The target is a DUF1330 domain-containing protein from Alphaproteobacteria. Structures and outcomes alike are computed: each effect on binding described here comes from a calculated interface score, not from a laboratory measurement.

Target sequence: MAAYVIFDAPPGGDLEAMKPYREKAWDTLVPYGGRPIVRTGDIEVREVRRDKSWTPTRLLIIEFPTLAAARAWHESPEYQALLPLRLNARGPDNMLIVGGVAD

The starting binder is a 93-residue helical minibinder.

Starting design: SKHLSKAAQKLAKKYEKKLKKLAEKYLKKLKKVKSPKEADKLLKKARKEFAKEARKMSKIKGVSDKTKDEVKEVMYRVAVDFNRRFEAIAKSQ

Co-folded model of the target and the binder:
């Protein structure tokens, strides 16, 4: 049963400071079988909840072979070592781990 | 992907072979494991070795980012298969 990590990243931030995170984060995915399947700023917002705003500027969806693998990746020493670079450069993203359709 | 350049094909084949050997090694060891704690320990060790190979590939000089991305897709496929098979075997024990 596949699982998905979804990042809804806020606009802006220090692009130069983000560079080492962007360059190395993929390497942390490999041992867990994480594969980016969506990586885009081409986003069309078609509906928003009443009295809310939601203006996503970049969406990343990473497919994992299992929910356990997605959780283990997020908790991994390798990814956790990179996380402060993103937090310091841009702050937190909205980020989800979700299970896929069960077999 | 199916559209690998000639340089990417050679490099992808090298890392595919390396990762498949690692996968085979750890899946064999898993079949001899007697507890979930031992299985978790093996998985952590295997993942560290996969990470080491991913870093080696990422650091190769004289290879374009596009070529590296192509090789990463092949490495992803091997790692997906390994993680699925490892979990299936661990659950059956």
């Amino acid at each position: 049963m596949a699982a998905y990590v979804i990042f809804d990243a806020p606009p802006g931030g220090d692009l130069e400071a983000m560079k080492p995170y962007r360059e190395k984060a993929w390497d942390t995915l490999v041992p867990y079988g994480g594969r980016p399947i969506v990586r885009t700023g081409d986003i069309e917002v078609r509906e928003v909840r009443r009295d809310k705003s939601w203006t996503p500027t970049r969406l990343l969806i990473i497919e994992f072979p299992t929910l356990a693998a997605a959780r283990a990746w997020h908790e991994s020493p390798e990814y956790q070592a990179l996380l402060p670079l993103r937090l310091n450069a841009r702050g937190p993203d909205n980020m989800l781990i979700v299970g896929g359709v069960a077999d | 992907s199916k559209h690998l350049s000639k340089a990417a094909q050679k490099l992808a084949k090298k890392y595919e072979k390396k990762l498949k050997k690692l996968a085979e090694k750890y899946l064999k060891k898993l079949k001899k494991v007697k507890s979930p704690k031992e299985a978790d320990k093996l998985l952590k060790k295997a993942r560290k070795e996969f990470a080491k190979e991913a870093r080696k590939m990422s650091k190769i000089k004289g290879v374009s980012d596009k070529t590296k991305d192509e090789v990463k897709e092949v490495m992803y496929r091997v790692a997906v298969d390994f993680n699925r098979r490892f979990e299936a075997i661990a659950k059956s024990q």

In its modelled pose, helices 2 and 3 of the binder supplied the contacts. On helix 2, Arg47 lay against target Pro31 and Tyr32, Phe50 against Pro31, and Ala54 against Val30, while Ser58 hydrogen-bonded to Asp27. On helix 3, Lys72 rested on target Trp26, and Glu73 formed a salt bridge with Arg35. Tyr76 covered Gly34 and Arg35, Ala79 met Val30, and Val80 met Gly33. Asn83 hydrogen-bonded to the backbone of Pro31 and touched Tyr32, Arg84 sat on Pro65, and Glu87 hydrogen-bonded to Thr66. The surface facing the binder was thus mixed: a nonpolar patch around Val30, Pro31 and Tyr32, a basic residue at Arg35, and acidic Asp27, Glu75 and Glu78 nearby.

### Mutant K72F

The mutation K72F replaced a lysine on the binder's helix 3 with phenylalanine. Predicted affinity fell steeply, and the incumbent stayed. Lys72 had rested on the target's Trp26; with Phe72 the model gave no placement that could be trusted. The likely cost was the lysine's positive charge, which an aromatic ring cannot replace.

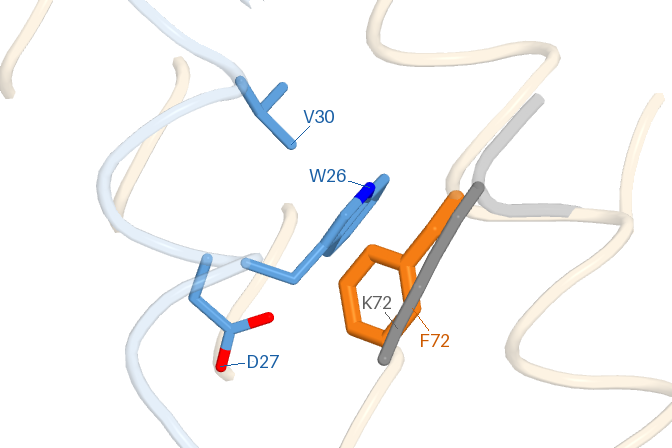
K72F laid onto the incumbent's pose, with the old side chain in gray, the new one in orange, and target residues Trp26, Asp27 and Val30 in blue. These views use one predicted model apiece and draw its polar contacts as dashes; the discussion ignores those that don't recur across predictions.

### Mutant F50K

In F50K, a phenylalanine on the binder's helix 2 became lysine. Predicted affinity dropped by a large margin, so the incumbent was kept. Phe50 had packed against the target's Pro31, a nonpolar contact. Lys50 left the complex without a reliable modelled pose, probably because a charged chain is a poor substitute for an aromatic one against proline.

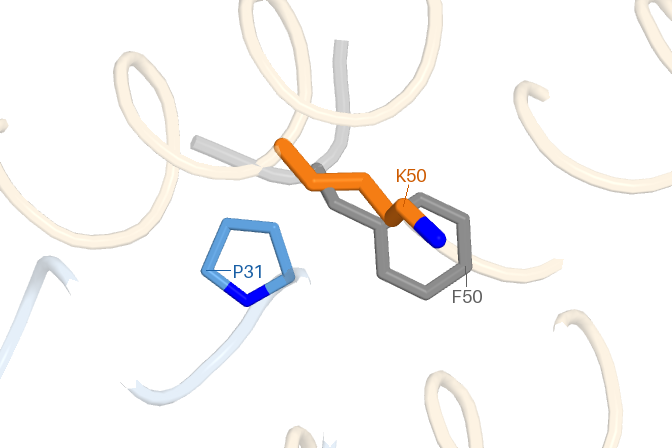
F50K beside target residue Pro31.

### Mutant E87R

E87R exchanged a glutamate near the end of the binder's helix 3 for arginine. The predicted affinity was far lower, and the incumbent remained in place. Glu87 had both hydrogen-bonded to and packed on the target's Thr66. Once Arg87 was there, no dependable pose emerged. Reversal of the charge is the plainest suspect.

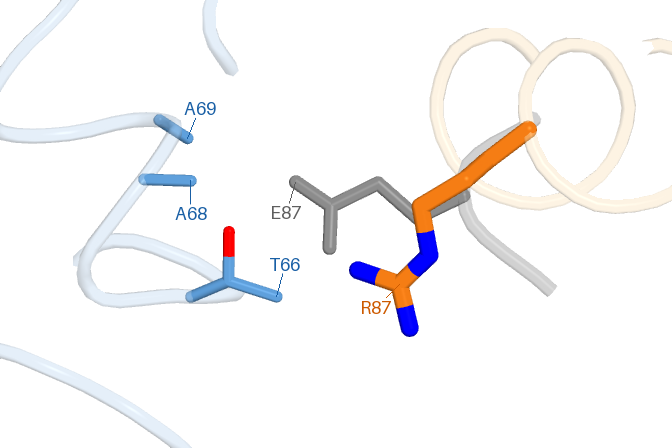
E87R near target residues Thr66, Ala68 and Ala69.

### Mutant N83E

The mutation N83E put glutamate in place of asparagine on the binder's helix 3. A severe fall in predicted affinity followed; the incumbent was unchanged. The side chain of Asn83 had hydrogen-bonded to the backbone of the target's Pro31 while touching Tyr32. The model could not seat the Glu83 variant convincingly, perhaps because it brought a negative charge to a spot that had held a neutral polar group.

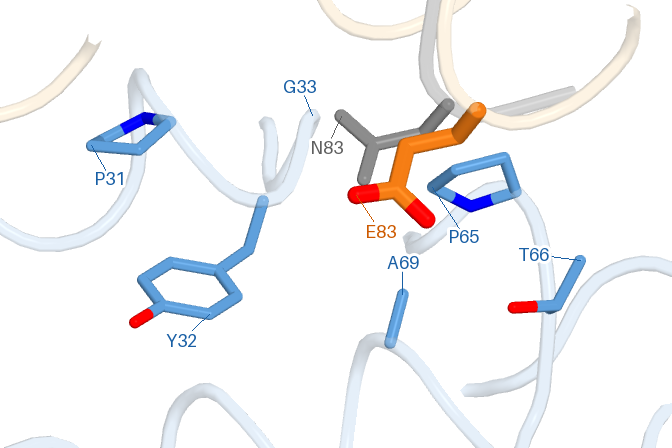
N83E among target residues Pro31, Tyr32, Gly33, Pro65, Thr66 and Ala69.

### Mutant K72M

K72M returned to the binder's Lys72, this time installing methionine, a flexible nonpolar chain. Predicted affinity again fell heavily, and the incumbent held. As before, the contact at stake was with the target's Trp26, and the variant's pose was too uncertain to read. Phenylalanine and methionine differ in shape, but neither carries a charge, which strengthens the inference that lysine's charge mattered here.

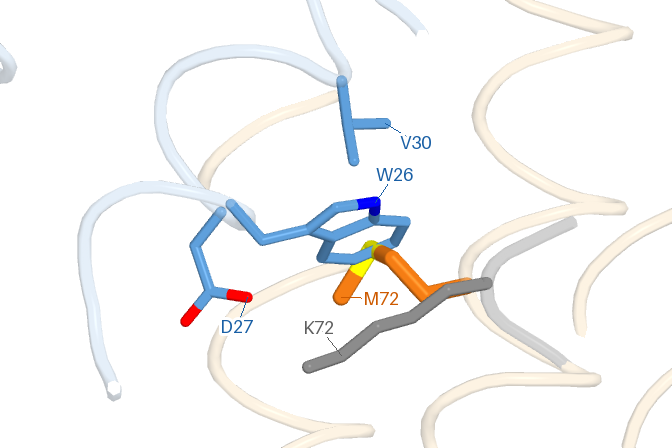
K72M laid onto the incumbent's pose, with target residues Trp26, Asp27 and Val30.

### Mutant E87D

E87D shortened the acidic side chain at binder position 87 while keeping its charge. Predicted affinity was essentially unchanged, and the incumbent was retained. Glu87 had engaged the target's Thr66, whereas Asp87 made no lasting contact. The hydrogen bond therefore seems to have added little to the prediction; keeping an acid may have been enough.

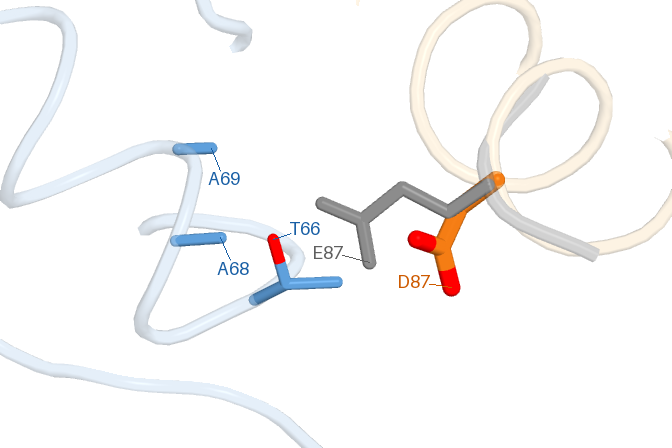
E87D near target residues Thr66, Ala68 and Ala69.

### Mutant K48R

K48R swapped one basic residue for another on the binder's helix 2. Predicted affinity rose clearly, and this mutant became the new incumbent. Lys48 had only grazed the target's Glu78, and Arg48 held no steady contact at all. The positive charge was preserved, but the contacts do not account for the gain.

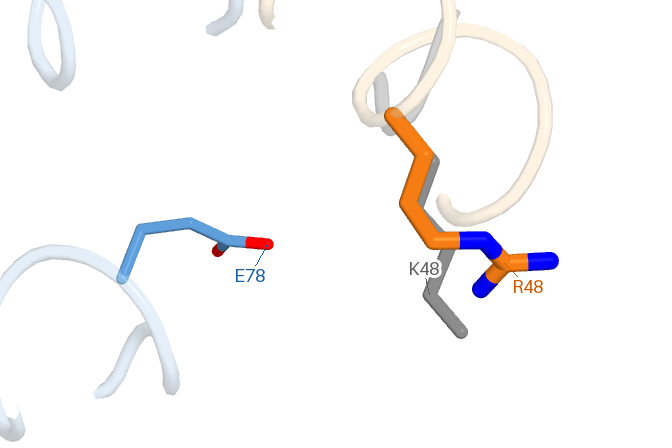
K48R near target residue Glu78.

### Mutant A54G

Built on the K48R incumbent, A54G removed the small methyl side chain of an alanine on the binder's helix 2. Predicted affinity collapsed, and the incumbent stood. Ala54 had packed on the target's Val30; Gly54 has no side chain with which to do so, and the modelled complex lost its confident placement. That missing nonpolar contact may be part of the reason.

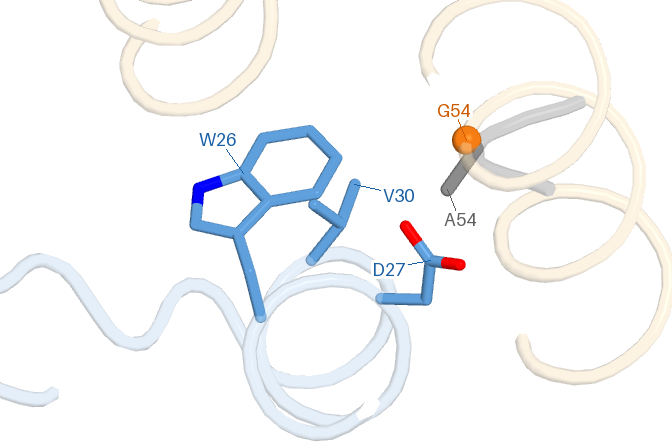
A54G near target residues Trp26, Asp27 and Val30.

### Mutant V80I

V80I enlarged a nonpolar side chain on the binder's helix 3 by one carbon. Predicted affinity fell, though not drastically, and the incumbent was kept. Val80 had touched the target's Gly33; Ile80 kept that contact and reached Arg35 as well. More contact did not mean a better prediction, and the contacts leave the loss unexplained.

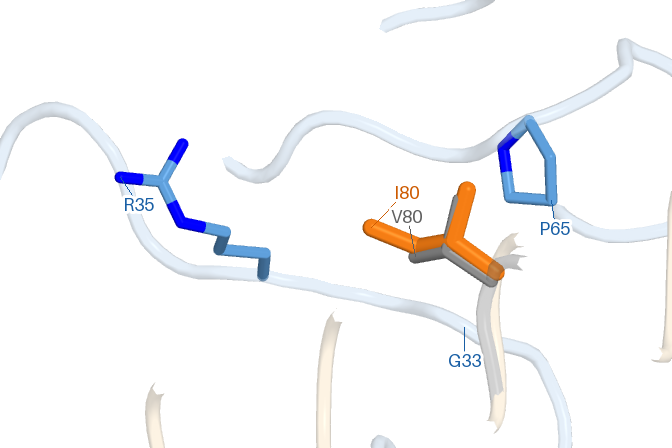
V80I near target residues Gly33, Arg35 and Pro65.

### Mutant E87I

With E87I, the acid at binder position 87 gave way to a nonpolar, branched chain. Predicted affinity fell very far, leaving the incumbent as it was. The hydrogen bond and packing of Glu87 on the target's Thr66 were replaced by a pose too doubtful to interpret. Since aspartate had been tolerated here and arginine had not, loss of the negative charge is a reasonable explanation.

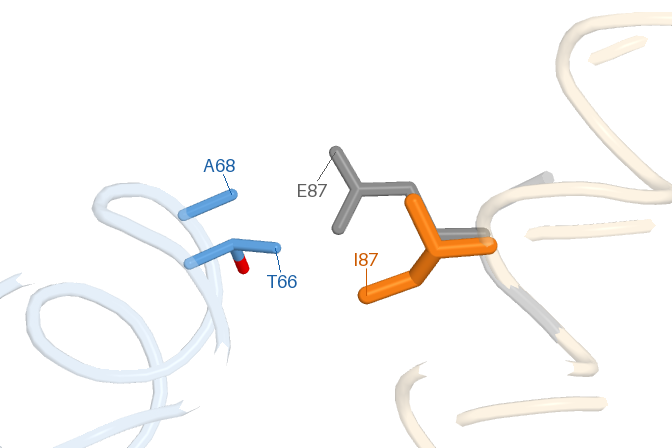
E87I near target residues Thr66 and Ala68.

### Mutant E73D

E73D shortened another acid on the binder's helix 3, again without changing its charge. Predicted affinity declined by a clear step, and the incumbent was not replaced. Glu73 had formed a salt bridge with the target's Arg35, but Asp73 kept no stable contact. The shorter chain probably could not sustain the ion pair.

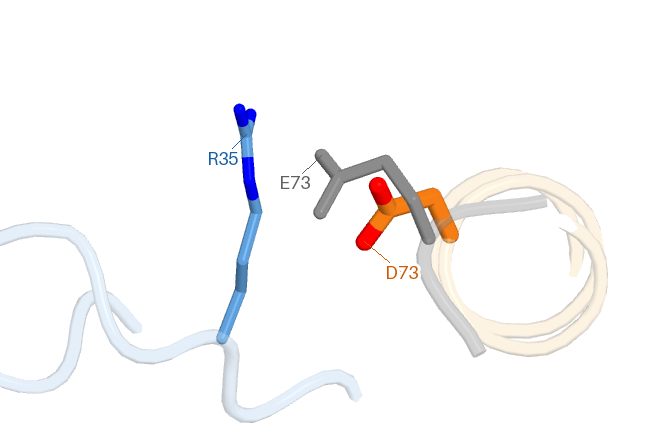
E73D facing target residue Arg35.

### Mutant A51S

The mutation A51S added a hydroxyl group to a small residue on the binder's helix 2. Predicted affinity went down moderately, so the incumbent stayed. Both Ala51 and Ser51 made only marginal contact with the target's Pro31. With the contact so similar, the added polarity beside a nonpolar proline is a possible cause, but no more than that.

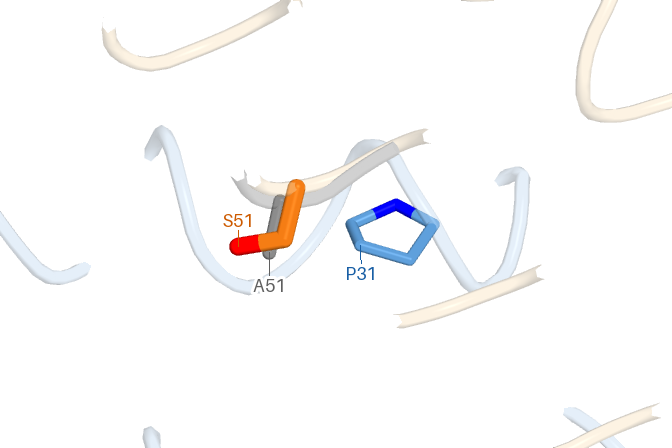
A51S near target residue Pro31.

### Mutant E87R, on the K48R incumbent

E87R was modelled once more, now with Arg48 present in the binder. The predicted affinity was again much reduced, and the incumbent survived. Glu87 had still been bonded to and packed on the target's Thr66, and Arg87 again yielded no trustworthy pose. The penalty for reversing this charge thus did not depend on which basic residue occupied position 48.

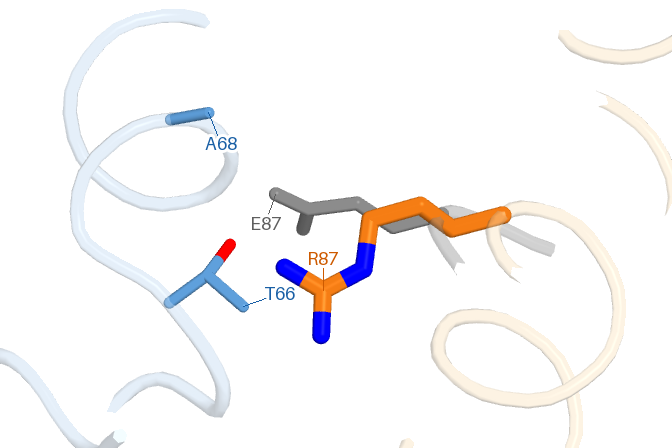
E87R, on the K48R incumbent, near target residues Thr66 and Ala68.

### Mutant Y76M

Y76M exchanged an aromatic residue on the binder's helix 3 for a flexible nonpolar one. Predicted affinity barely moved, and the incumbent was retained. Tyr76 had covered the target's Val30, Gly34, Arg35 and Pro36; Met76 packed on Trp26 and Val30 instead. Elsewhere, the binder's Ala79 lost Val30, and its Arg77 came close to the like-charged Arg35. The new nonpolar contacts may have offset these losses.

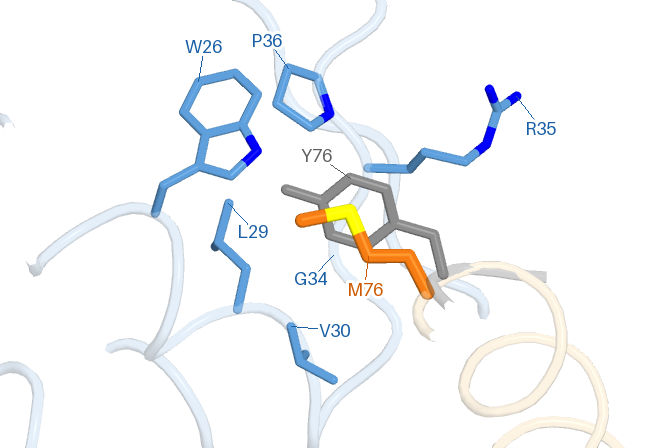
Y76M among target residues Trp26, Leu29, Val30, Gly34, Arg35 and Pro36.

### Mutant R47F

R47F replaced a charged residue on the binder's helix 2 with an aromatic one. Predicted affinity rose by a large margin, and the mutant, carrying both K48R and R47F, became the incumbent. Arg47 had lain on the target's Pro31 and Tyr32; Phe47 packed on Tyr32, Ala69 and Ala72, a nonpolar setting that suits a ring better than a charge.

The binder also shifted in its modelled pose. Ala51 now packed on Pro31, Arg55 paired with Glu78, and Lys72 reached Val30. In exchange, Ala54 left Val30, Ser58 lost its hydrogen bond to Asp27, and Tyr76 left Pro36. The gain therefore belongs to the mutation together with the shift it brought, not to the ring's contacts alone.

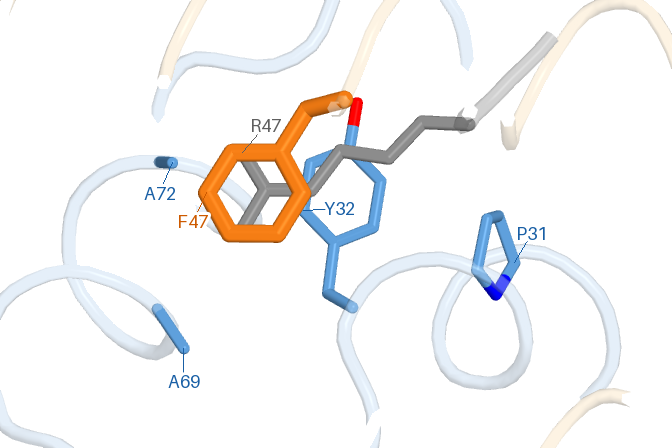
R47F among target residues Pro31, Tyr32, Ala69 and Ala72.

### Mutant A7P

A7P placed a proline in the binder's helix 1. Predicted affinity stayed level, and the incumbent was kept. Neither Ala7 nor Pro7 made a steady contact with the target, which fits the lack of effect. Proline often disturbs helices, however, so an unchanged binding prediction is no assurance about folding.

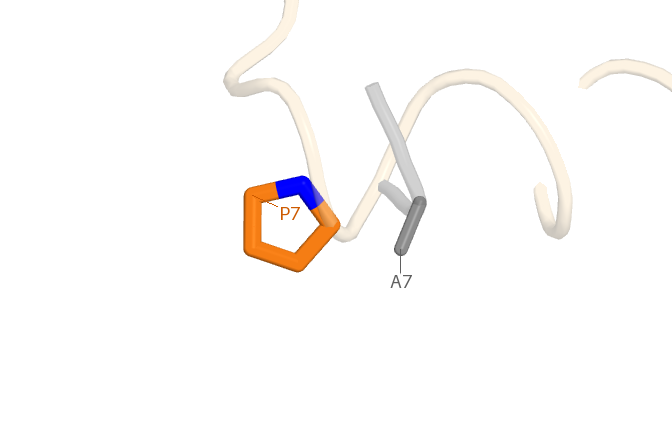
A7P on the binder's helix 1, with no target residue close enough to be drawn.

### Mutant Y76H

Y76H substituted a smaller, more polar ring at binder position 76. Predicted affinity was much the same as before, and the incumbent stayed. Tyr76 had packed on the target's Gly33, Gly34 and Arg35. His76 kept contact with Gly33 and Arg35, and its side chain hydrogen-bonded to Arg35 and to the backbone of Gly33 and Gly34. The added polar contacts may simply have balanced the packing that was lost.

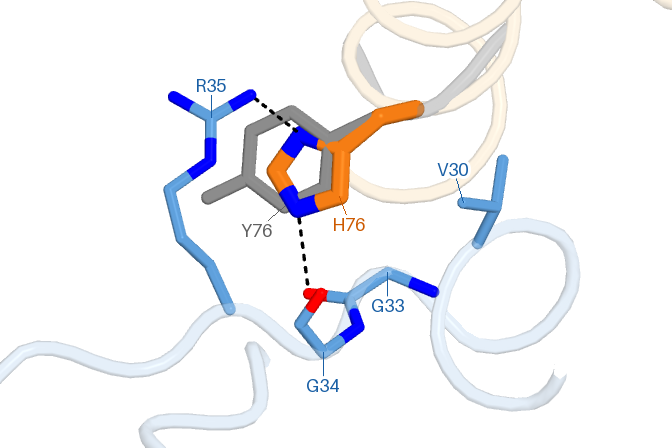
Y76H among target residues Val30, Gly33, Gly34 and Arg35.

### Mutant R55K

R55K traded arginine for lysine on the binder's helix 2, preserving the charge. Predicted affinity showed no real change, so the incumbent remained. Arg55 had formed a salt bridge with the target's Glu78, which Lys55 did not maintain. The binder's Lys44 meanwhile paired with Glu75, while Lys72 lost Val30. One ion pair may have compensated for the other.

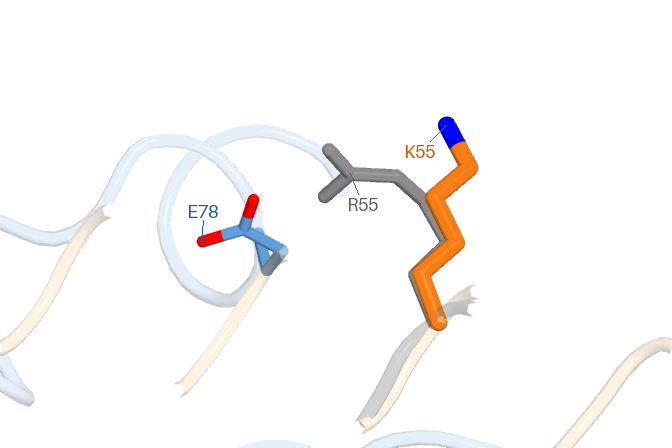
R55K near target residue Glu78.

### Mutant V80Y

V80Y put a large aromatic side chain at a small nonpolar position on the binder's helix 3. Predicted affinity was about equal, and the incumbent was not displaced. Val80 had packed on the target's Gly33; Tyr80 added Pro65. The binder's Arg84 also packed on Pro65, hydrogen-bonded to its backbone and formed a salt bridge with Asp103. Why these additions brought no predicted gain is not evident from the contacts.

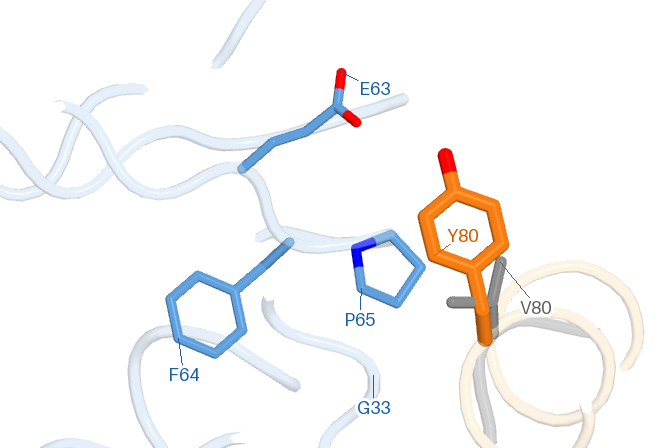
V80Y among target residues Gly33, Glu63, Phe64 and Pro65.

### The final design

The best design overall carried two mutations, K48R and R47F, and its predicted affinity was far above that of the start.

Final design: SKHLSKAAQKLAKKYEKKLKKLAEKYLKKLKKVKSPKEADKLLKKAFREFAKEARKMSKIKGVSDKTKDEVKEVMYRVAVDFNRRFEAIAKSQ

In its confident modelled pose, the binder's Phe47 sat on target Tyr32, Ala69 and Ala72, while Phe50, Ala51, Ala54 and Ala79 gathered around Pro31. Salt bridges joined Arg55 to Glu78, Lys72 to Asp27, and Glu73 to Arg35. Tyr76 and Val80 covered the glycine loop, Asn83 met Pro65, and Glu87 packed on Thr66 and hydrogen-bonded to the backbone of Met1.

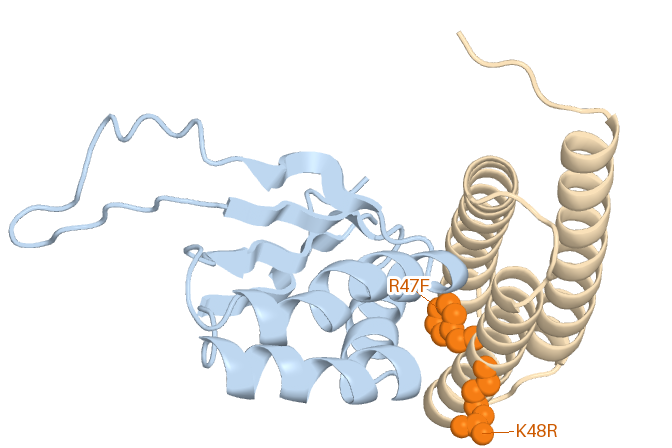
The whole final complex, with the target in pale blue, the binder in pale orange, and the side chains that differ from the start as orange spheres.

### What this target wants from a binder

The predictions favor a nonpolar helix 2 face with charges around it. At position 47, an aromatic ring suited Tyr32, Ala69 and Ala72 better than arginine did. Position 50 favored phenylalanine over lysine against Pro31, and positions 51 and 54 favored alanine over the serine and glycine tried there.

Charge should complement the target. Lysine at 72 was strongly preferred to two uncharged replacements and lay near Asp27 in the final model. Glutamate at 73 outperformed the shorter aspartate opposite Arg35. Position 87 called for an acid of either length; arginine and isoleucine were both predicted to be very costly. Position 83 favored neutral asparagine over glutamate. At 55, either basic residue served, and at 48 arginine was preferred to lysine for reasons the contacts do not reveal.

Some positions were forgiving. Tyrosine, methionine and histidine scored alike at 76, though methionine was tried before the pose shifted and histidine after. At 80, isoleucine was worse before the shift and tyrosine neutral after it, so no simple size rule follows. The predictions advise against placing charge on the Pro31 patch, reversing the acid at 87, or counting contacts as if each one must add affinity.